# Side-chain replacements in a nanobody against a lactococcin 972 family bacteriocin

The starting design is a nanobody (VHH) modeled against the strands and adjoining loops of a lactococcin 972 family bacteriocin from Micrococcales.

Target sequence: MATAETSWVGGGYWDRGADNKDVWSFYDHATKVHKASTLGREGTKSSGWIQPGKRAISIQLVKLSGNRAYYDFK

Starting nanobody: EVQLVESGGGTVQPGGSLRLSCEVSGTISRIFIMGWDRQAPGKQRELVATIFSSGSRNYADSVKGRFAISRDKDKNTVYLEMNNLKPEDTAVYYCDVALRLVGNPDAYQSWGQGTQVTVSS

Computed backbone of the complex, before any changes:
Amino acid sequence: MATAETSWVGGGYWDRGADNKDVWSFYDHATKVHKASTLGREGTKSSGWIQPGKRAISIQLVKLSGNRAYYDFK
Amino acid sequence: EVQLVESGGGTVQPGGSLRLSCEVSGTISRIFIMGWDRQAPGKQRELVATIFSSGSRNYADSVKGRFAISRDKDKNTVYLEMNNLKPEDTAVYYCDVALRLVGNPDAYQSWGQGTQVTVSS
């Protein structure tokens, strides 16, 4: 089942989702250092800490179940 | 393997309009994001506008209400319609994509070579 969702969270714009193939997390933040992560076939995959005004991305192939997307900022 | 070709840049007066295009070609398995960054002289590259695979769009605060991002249904082309241009919009504009190629398990970001936009009084 495919899900896709967008939200303003933590002062940034978070687009995340999964379908039968991919799990993704995209997090843009204009003013804070930020990060996007996924839990999928490779385990936890992170963008690392990204400077303000730049895109944080995490994309990987799904596992059978338990695929997740995360965001963070500091 | 992937090519991003930007076009549509140029010089305009304040208050003018431009439409940027970026055609993405190659052996593409999936596109996750299409968008535009810009870099002004002496400044860091910054996000301008994004269209996500969900269809949602996001814009930098400085361009909201003036810029519109869209994509072509028939091909992998993204556009940026820039209206009411200001001198502060002067920058090199880069097509910005996140995608996966056929035969490569990793998705990645790629940028074009850029197109110059100059807004001068």

In CDR1, Arg30 forms salt bridges with target Asp19 and Asp22, while Phe32 and Ile33 rest on target Phe26. CDR2 covers target Thr6, Tyr13 and Asp15. In CDR3, Asp96 pairs with target Arg55, and Arg100 with target Asp22. Numbering is sequential along each chain and follows no antibody scheme. All structures are computed, so every effect on binding is a prediction.

## 1. p.Phe52Val/p.Asn58Tyr

The p.Phe52Val/p.Asn58Tyr variant greatly underperforms the starting design in silico. Val52 keeps the contacts of Phe52 with target Asp15 and Phe26 but misses Tyr13, which position 58 still touches. Framework Leu47 also leaves the target loop from Gly53 to Arg55, suggesting looser packing overall.

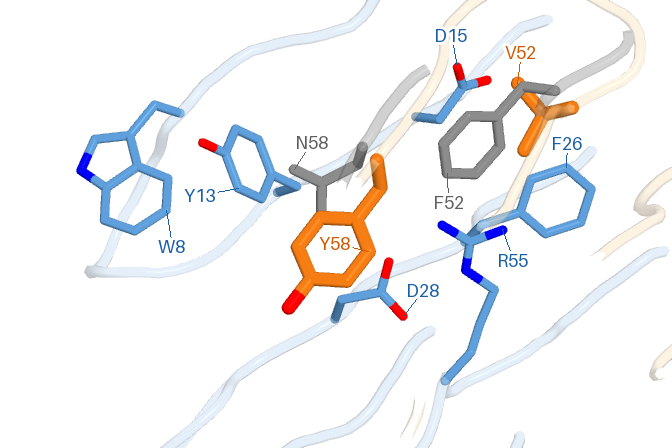
The p.Phe52Val/p.Asn58Tyr replacements (old side chains gray, new ones orange) near target Tyr13, Asp15 and Phe26 (blue). Here and below, any dashes link polar atoms that lie close in one sampled model; a bond that most other predictions lack is treated as absent in the text.

## 2. p.Ser54Thr/p.Asn58Pro

The p.Ser54Thr/p.Asn58Pro pair is predicted to strengthen binding and gives the best design so far. Ser54 hydrogen-bonds to target Asp15, whereas Thr54 bonds to Thr6 and lies against Ala4 and Glu5, plausibly helped by its extra methyl group. Pro58 stays on target Tyr13. Binder Phe52 trades target Phe26 for Thr6, and binder Ala98 picks up Phe26. Neither replacement can be credited alone.

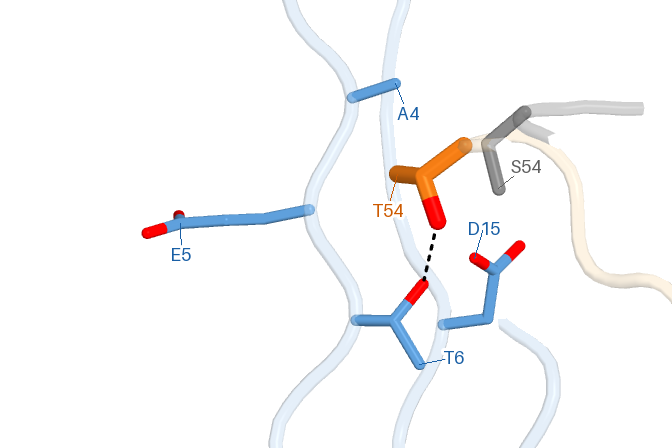
The p.Ser54Thr replacement beside target Ala4, Glu5, Thr6 and Asp15.

## 3. p.Phe52Leu/p.Pro58Ile

With p.Phe52Leu/p.Pro58Ile, predicted affinity is much lower than for variant 2. Ile58 maintains contact with target Tyr13, but Leu52 loses it, and binder Ser56 leaves target Thr6. As with valine, an aliphatic side chain at 52 may be a poor substitute for the ring.

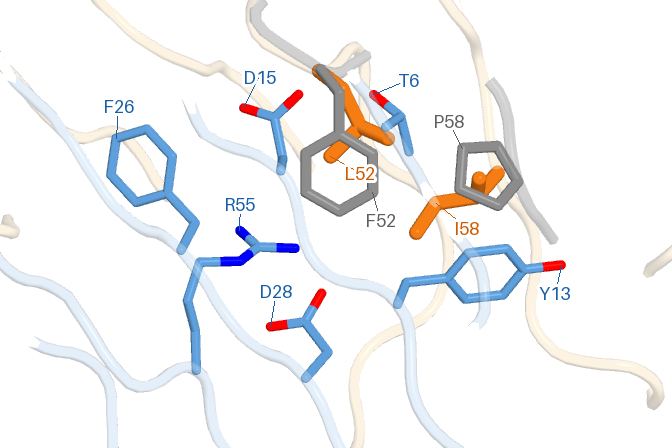
The p.Phe52Leu/p.Pro58Ile replacements near target Thr6, Tyr13 and Asp15.

## 4. p.Arg30Phe/p.Ile33Asp

The p.Arg30Phe/p.Ile33Asp variant is far less likely to bind, by the model, and cannot be placed reliably. Phenylalanine cannot reproduce the salt bridges to target Asp19 and Asp22, while aspartate puts a charge where Ile33 meets target Phe26 and Arg55. Either could be responsible.

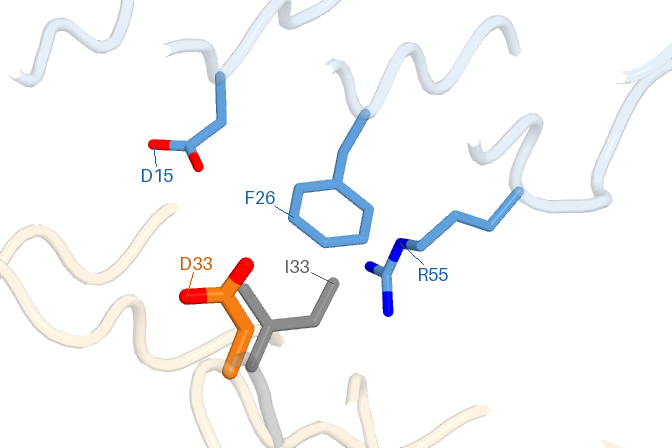
The p.Ile33Asp replacement, overlaid on the earlier pose, with target Asp15, Phe26 and Arg55.

## 5. p.Arg30Lys/p.Asp96Tyr

The p.Arg30Lys/p.Asp96Tyr variant outperforms variant 2 in silico and becomes the best design so far. Lys30 preserves the salt bridges to target Asp19 and Asp22. Position 96 exchanges its salt bridge with target Arg55 for packing, perhaps because an aromatic ring suits the flat guanidinium group. Binder Arg100 gains target Leu61, while binder Leu47 loses target Gly53. The separate contributions are unresolved.

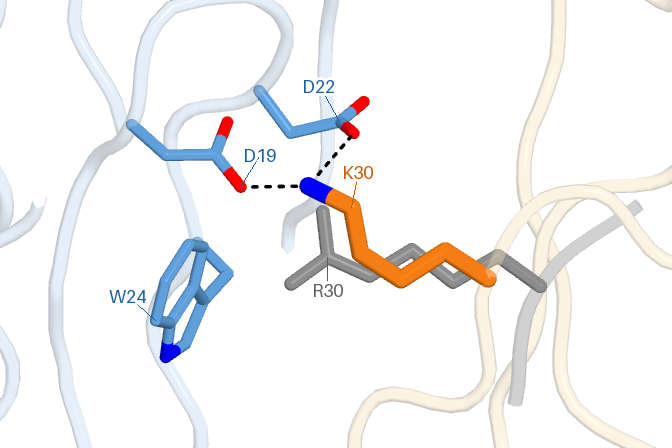
The p.Arg30Lys replacement beside target Asp19, Asp22 and Trp24.

## 6. p.Ser53Thr/p.Ser56Asn

Predicted affinity is essentially unchanged by p.Ser53Thr/p.Ser56Asn, so variant 5 is retained. Thr53 keeps the hydrogen bonds to target Asp15 and adds packing there; it still touches target Trp24 but no longer bonds to it. Asn56, like serine, rests on target Thr6.

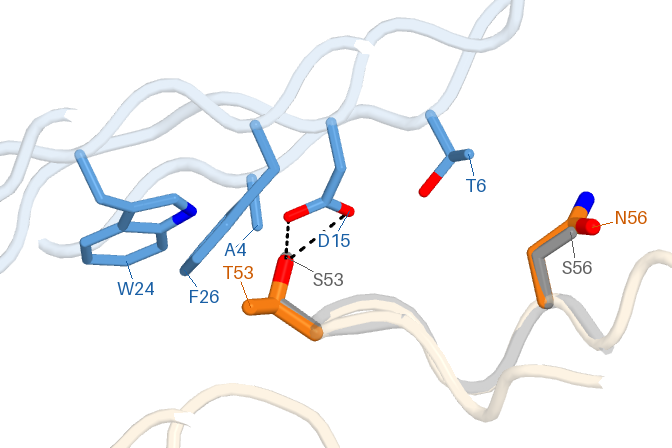
The p.Ser53Thr/p.Ser56Asn replacements near target Thr6, Asp15 and Trp24.

## 7. p.Ser53Lys/p.Arg100Phe

The p.Ser53Lys/p.Arg100Phe variant is far inferior by the score. The nanobody sits differently, and neither new residue holds a steady contact. Losing the hydrogen bonds of Ser53, the salt bridge from Arg100 to target Asp22, or both may dislodge it.

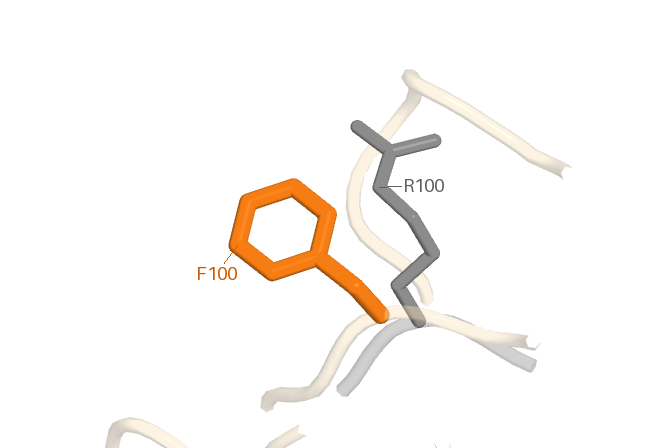
The p.Arg100Phe replacement, with the earlier binder overlaid on the new pose and no target residue close enough to draw.

## 8. p.Lys30Glu/p.Ala98Leu

Introducing p.Lys30Glu/p.Ala98Leu is predicted to weaken binding sharply. Glu30 pairs with target Lys21 but gives up the aspartate bridges and sits near Asp22, which probably repels it. Leu98 reaches target Ile57 as well as Phe26. Meanwhile, binder Phe32 loses target Asp22 and Trp24, and binder Phe52 shifts from target Tyr13 to Phe26.

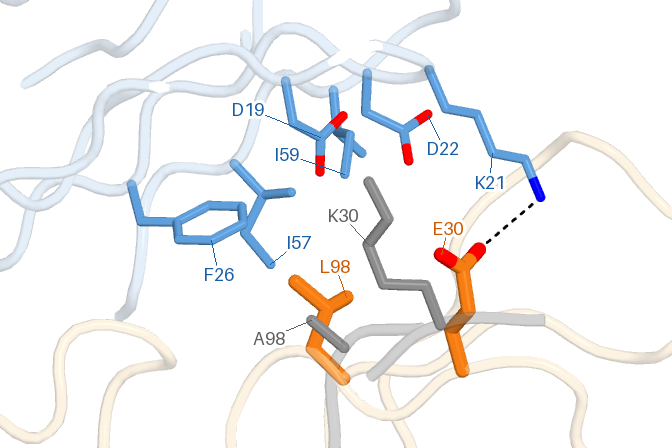
The p.Lys30Glu/p.Ala98Leu replacements near target Lys21, Asp22, Phe26 and Ile57.

## 9. p.Phe52Pro/p.Tyr96Val

In silico, p.Phe52Pro/p.Tyr96Val underperforms variant 5 by a wide margin. Pro52 misses target Tyr13, and Val96 does not sustain the contact with target Arg55. New backbone hydrogen bonds from binder Thr54 and Ser56 apparently cannot offset the lost aromatic packing.

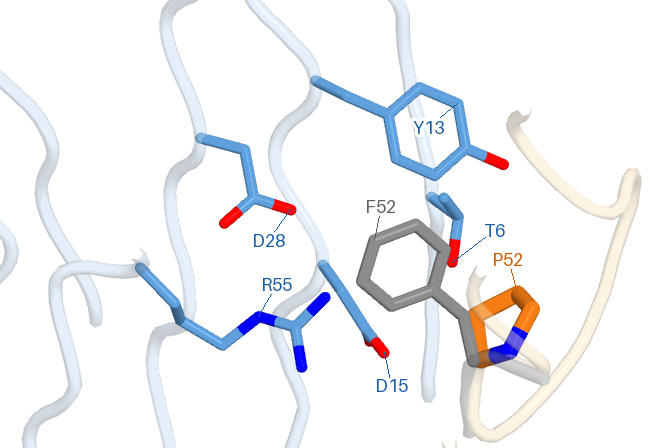
The p.Phe52Pro replacement beside target Thr6, Tyr13 and Asp15.

## 10. p.Phe32Trp/p.Ser53Glu

The p.Phe32Trp/p.Ser53Glu variant is less likely to bind, by the model. Phe32 lies among target Asp22, Trp24, Phe26 and Ile59, whereas Trp32 meets Ile57 and Ile59 in an altered pose. Glu53 has no stable partner. The larger ring may fit poorly, and target Asp15 may repel the glutamate.

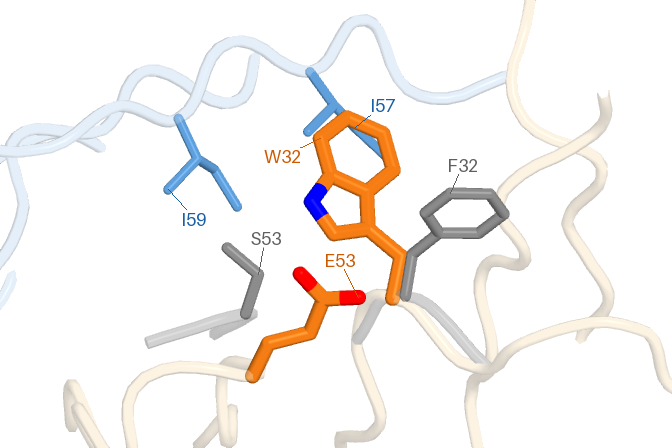
The p.Phe32Trp/p.Ser53Glu replacements with target Ile57 and Ile59, the earlier binder overlaid on the new pose.

## 11. p.Phe32Tyr/p.Ser53Asn

For p.Phe32Tyr/p.Ser53Asn, predicted affinity is much lower. The pose changes, and neither residue engages the target consistently. Both original side chains touch target Trp24, so that region may have little room for added polar bulk.

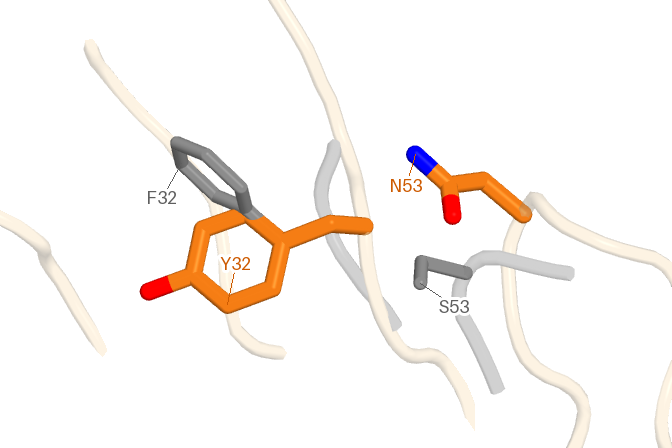
The p.Phe32Tyr/p.Ser53Asn replacements, with the earlier binder overlaid on the new pose and no target residue within drawing range.

## 12. p.Lys30Leu/p.Arg100Asn

The p.Lys30Leu/p.Arg100Asn pair is predicted to weaken binding greatly. The salt bridges to target Asp19 and Asp22 disappear, and the neutral replacements find no lasting contacts in a different pose. This suggests that positive charge helps orient the nanobody.

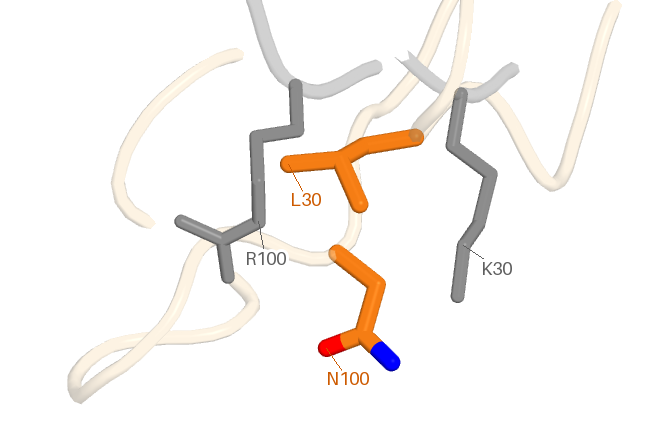
The p.Lys30Leu/p.Arg100Asn replacements, with the earlier binder overlaid on the new pose and no target residue near enough to show.

## 13. p.Thr50Ser/p.Tyr96Met

By the score, p.Thr50Ser/p.Tyr96Met is markedly inferior to variant 5. Ser50 keeps the hydrogen bond to target Arg55, but Met96 only grazes that residue. Binder Leu47 and Phe52 now touch it, while binder Ser53 loses its bonds to target Asp15 and its packing on Trp24. The cost may therefore extend beyond the replaced positions.

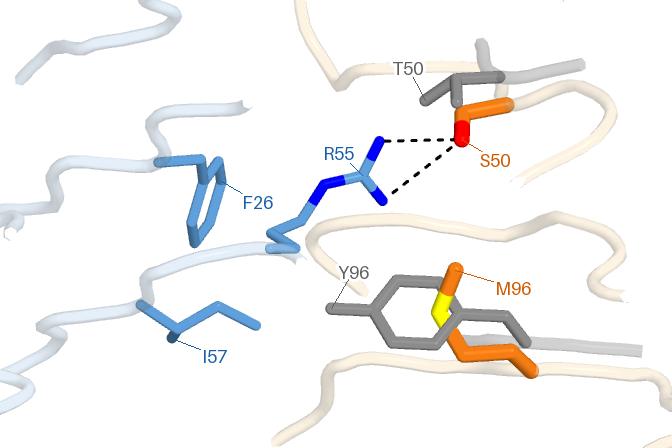
The p.Thr50Ser/p.Tyr96Met replacements near target Phe26, Arg55 and Ile57.

## 14. p.Phe32Arg/p.Ser53Thr

The p.Phe32Arg/p.Ser53Thr variant strongly underperforms in silico. In a changed pose, Arg32 merely brushes target Ile59 and Thr53 lacks a steady partner. Because Thr53 is tolerated in variant 6, the likelier cause is a charged residue at the largely hydrophobic site of Phe32.

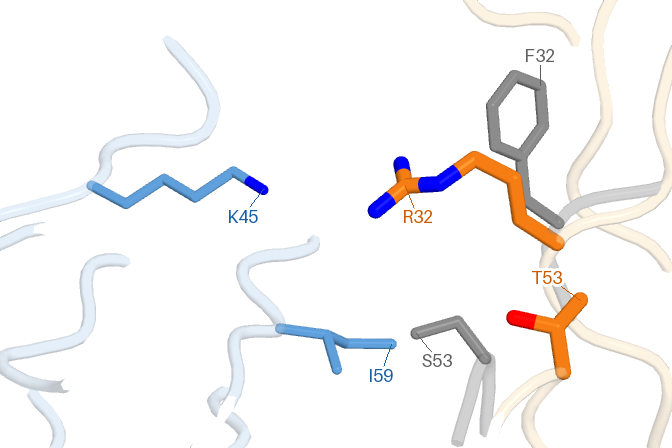
The p.Phe32Arg/p.Ser53Thr replacements with target Lys45 and Ile59, the earlier binder overlaid on the new pose.

## 15. p.Thr54Ala/p.Pro58Thr

With p.Thr54Ala/p.Pro58Thr, the nanobody is much less likely to bind, by the model. It relocates: position 54 leaves target Ala4 to Thr6 and skims Asp19 to Asp22, while position 58 leaves Tyr13 and hydrogen-bonds to Asp15. Removing the hydroxyl of Thr54 or the rigidity of Pro58 could unsettle CDR2.

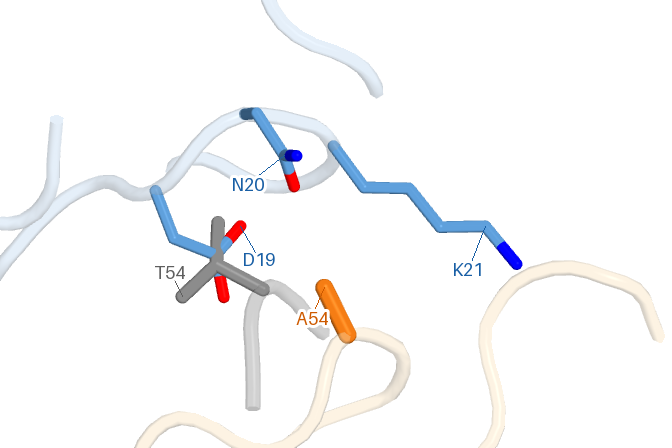
The p.Thr54Ala replacement with target Asp19, Asn20 and Lys21, the earlier binder overlaid on the new pose.

## 16. p.Phe32Asn/p.Gln109Tyr

The p.Phe32Asn/p.Gln109Tyr variant has far lower predicted affinity. No dependable pose emerges, so new contacts cannot explain the result. Asparagine probably covers target Trp24 and Phe26 poorly, although tyrosine could also disturb the contact of Gln109 with target Ile57.

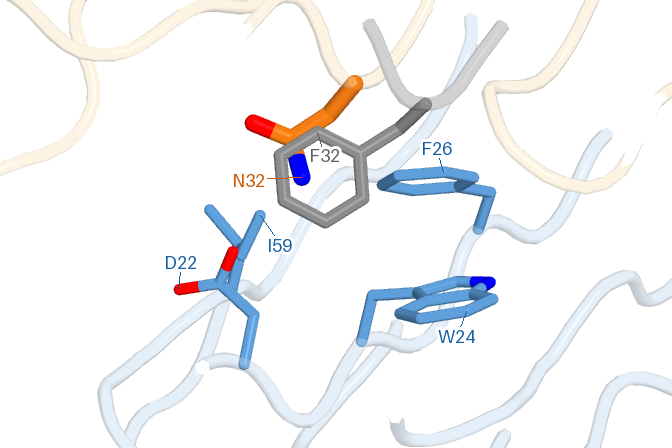
The p.Phe32Asn replacement beside target Asp22, Trp24, Phe26 and Ile59.

## Final design and target preferences

Variant 5 is the best overall. It carries p.Arg30Lys/p.Ser54Thr/p.Asn58Pro/p.Asp96Tyr, has a confidently modeled interface and greatly outperforms the starting design in silico.

Final nanobody: EVQLVESGGGTVQPGGSLRLSCEVSGTISKIFIMGWDRQAPGKQRELVATIFSTGSRPYADSVKGRFAISRDKDKNTVYLEMNNLKPEDTAVYYCYVALRLVGNPDAYQSWGQGTQVTVSS

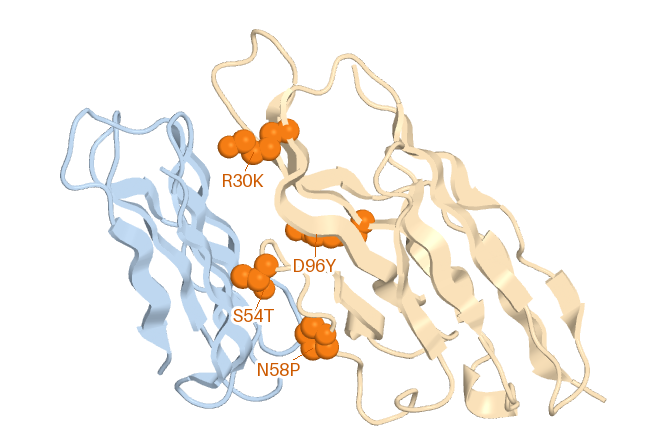
The final complex, with the target pale blue, the binder pale orange and side chains that differ from the start as orange spheres.

Because all replacements are paired, preferences at single positions are inferences. The predictions favor positive charge facing target Asp19 and Asp22, from lysine or arginine at binder position 30 and arginine at 100. They favor phenylalanine at 32, against target Trp24, Phe26 and Ile59, and at 52, against target Tyr13. A small hydroxyl side chain at 53 suits target Asp15. Binder Thr54 and Pro58 are favored together, along target Ala4 to Thr6 and on Tyr13, and binder Tyr96, introduced with Lys30, suits target Arg55.

The predictions disfavor neutral or acidic residues at 30, neutral ones at 100, larger or more polar residues at 32, nonaromatic residues at 52, long or charged side chains at 53, and valine or methionine at 96.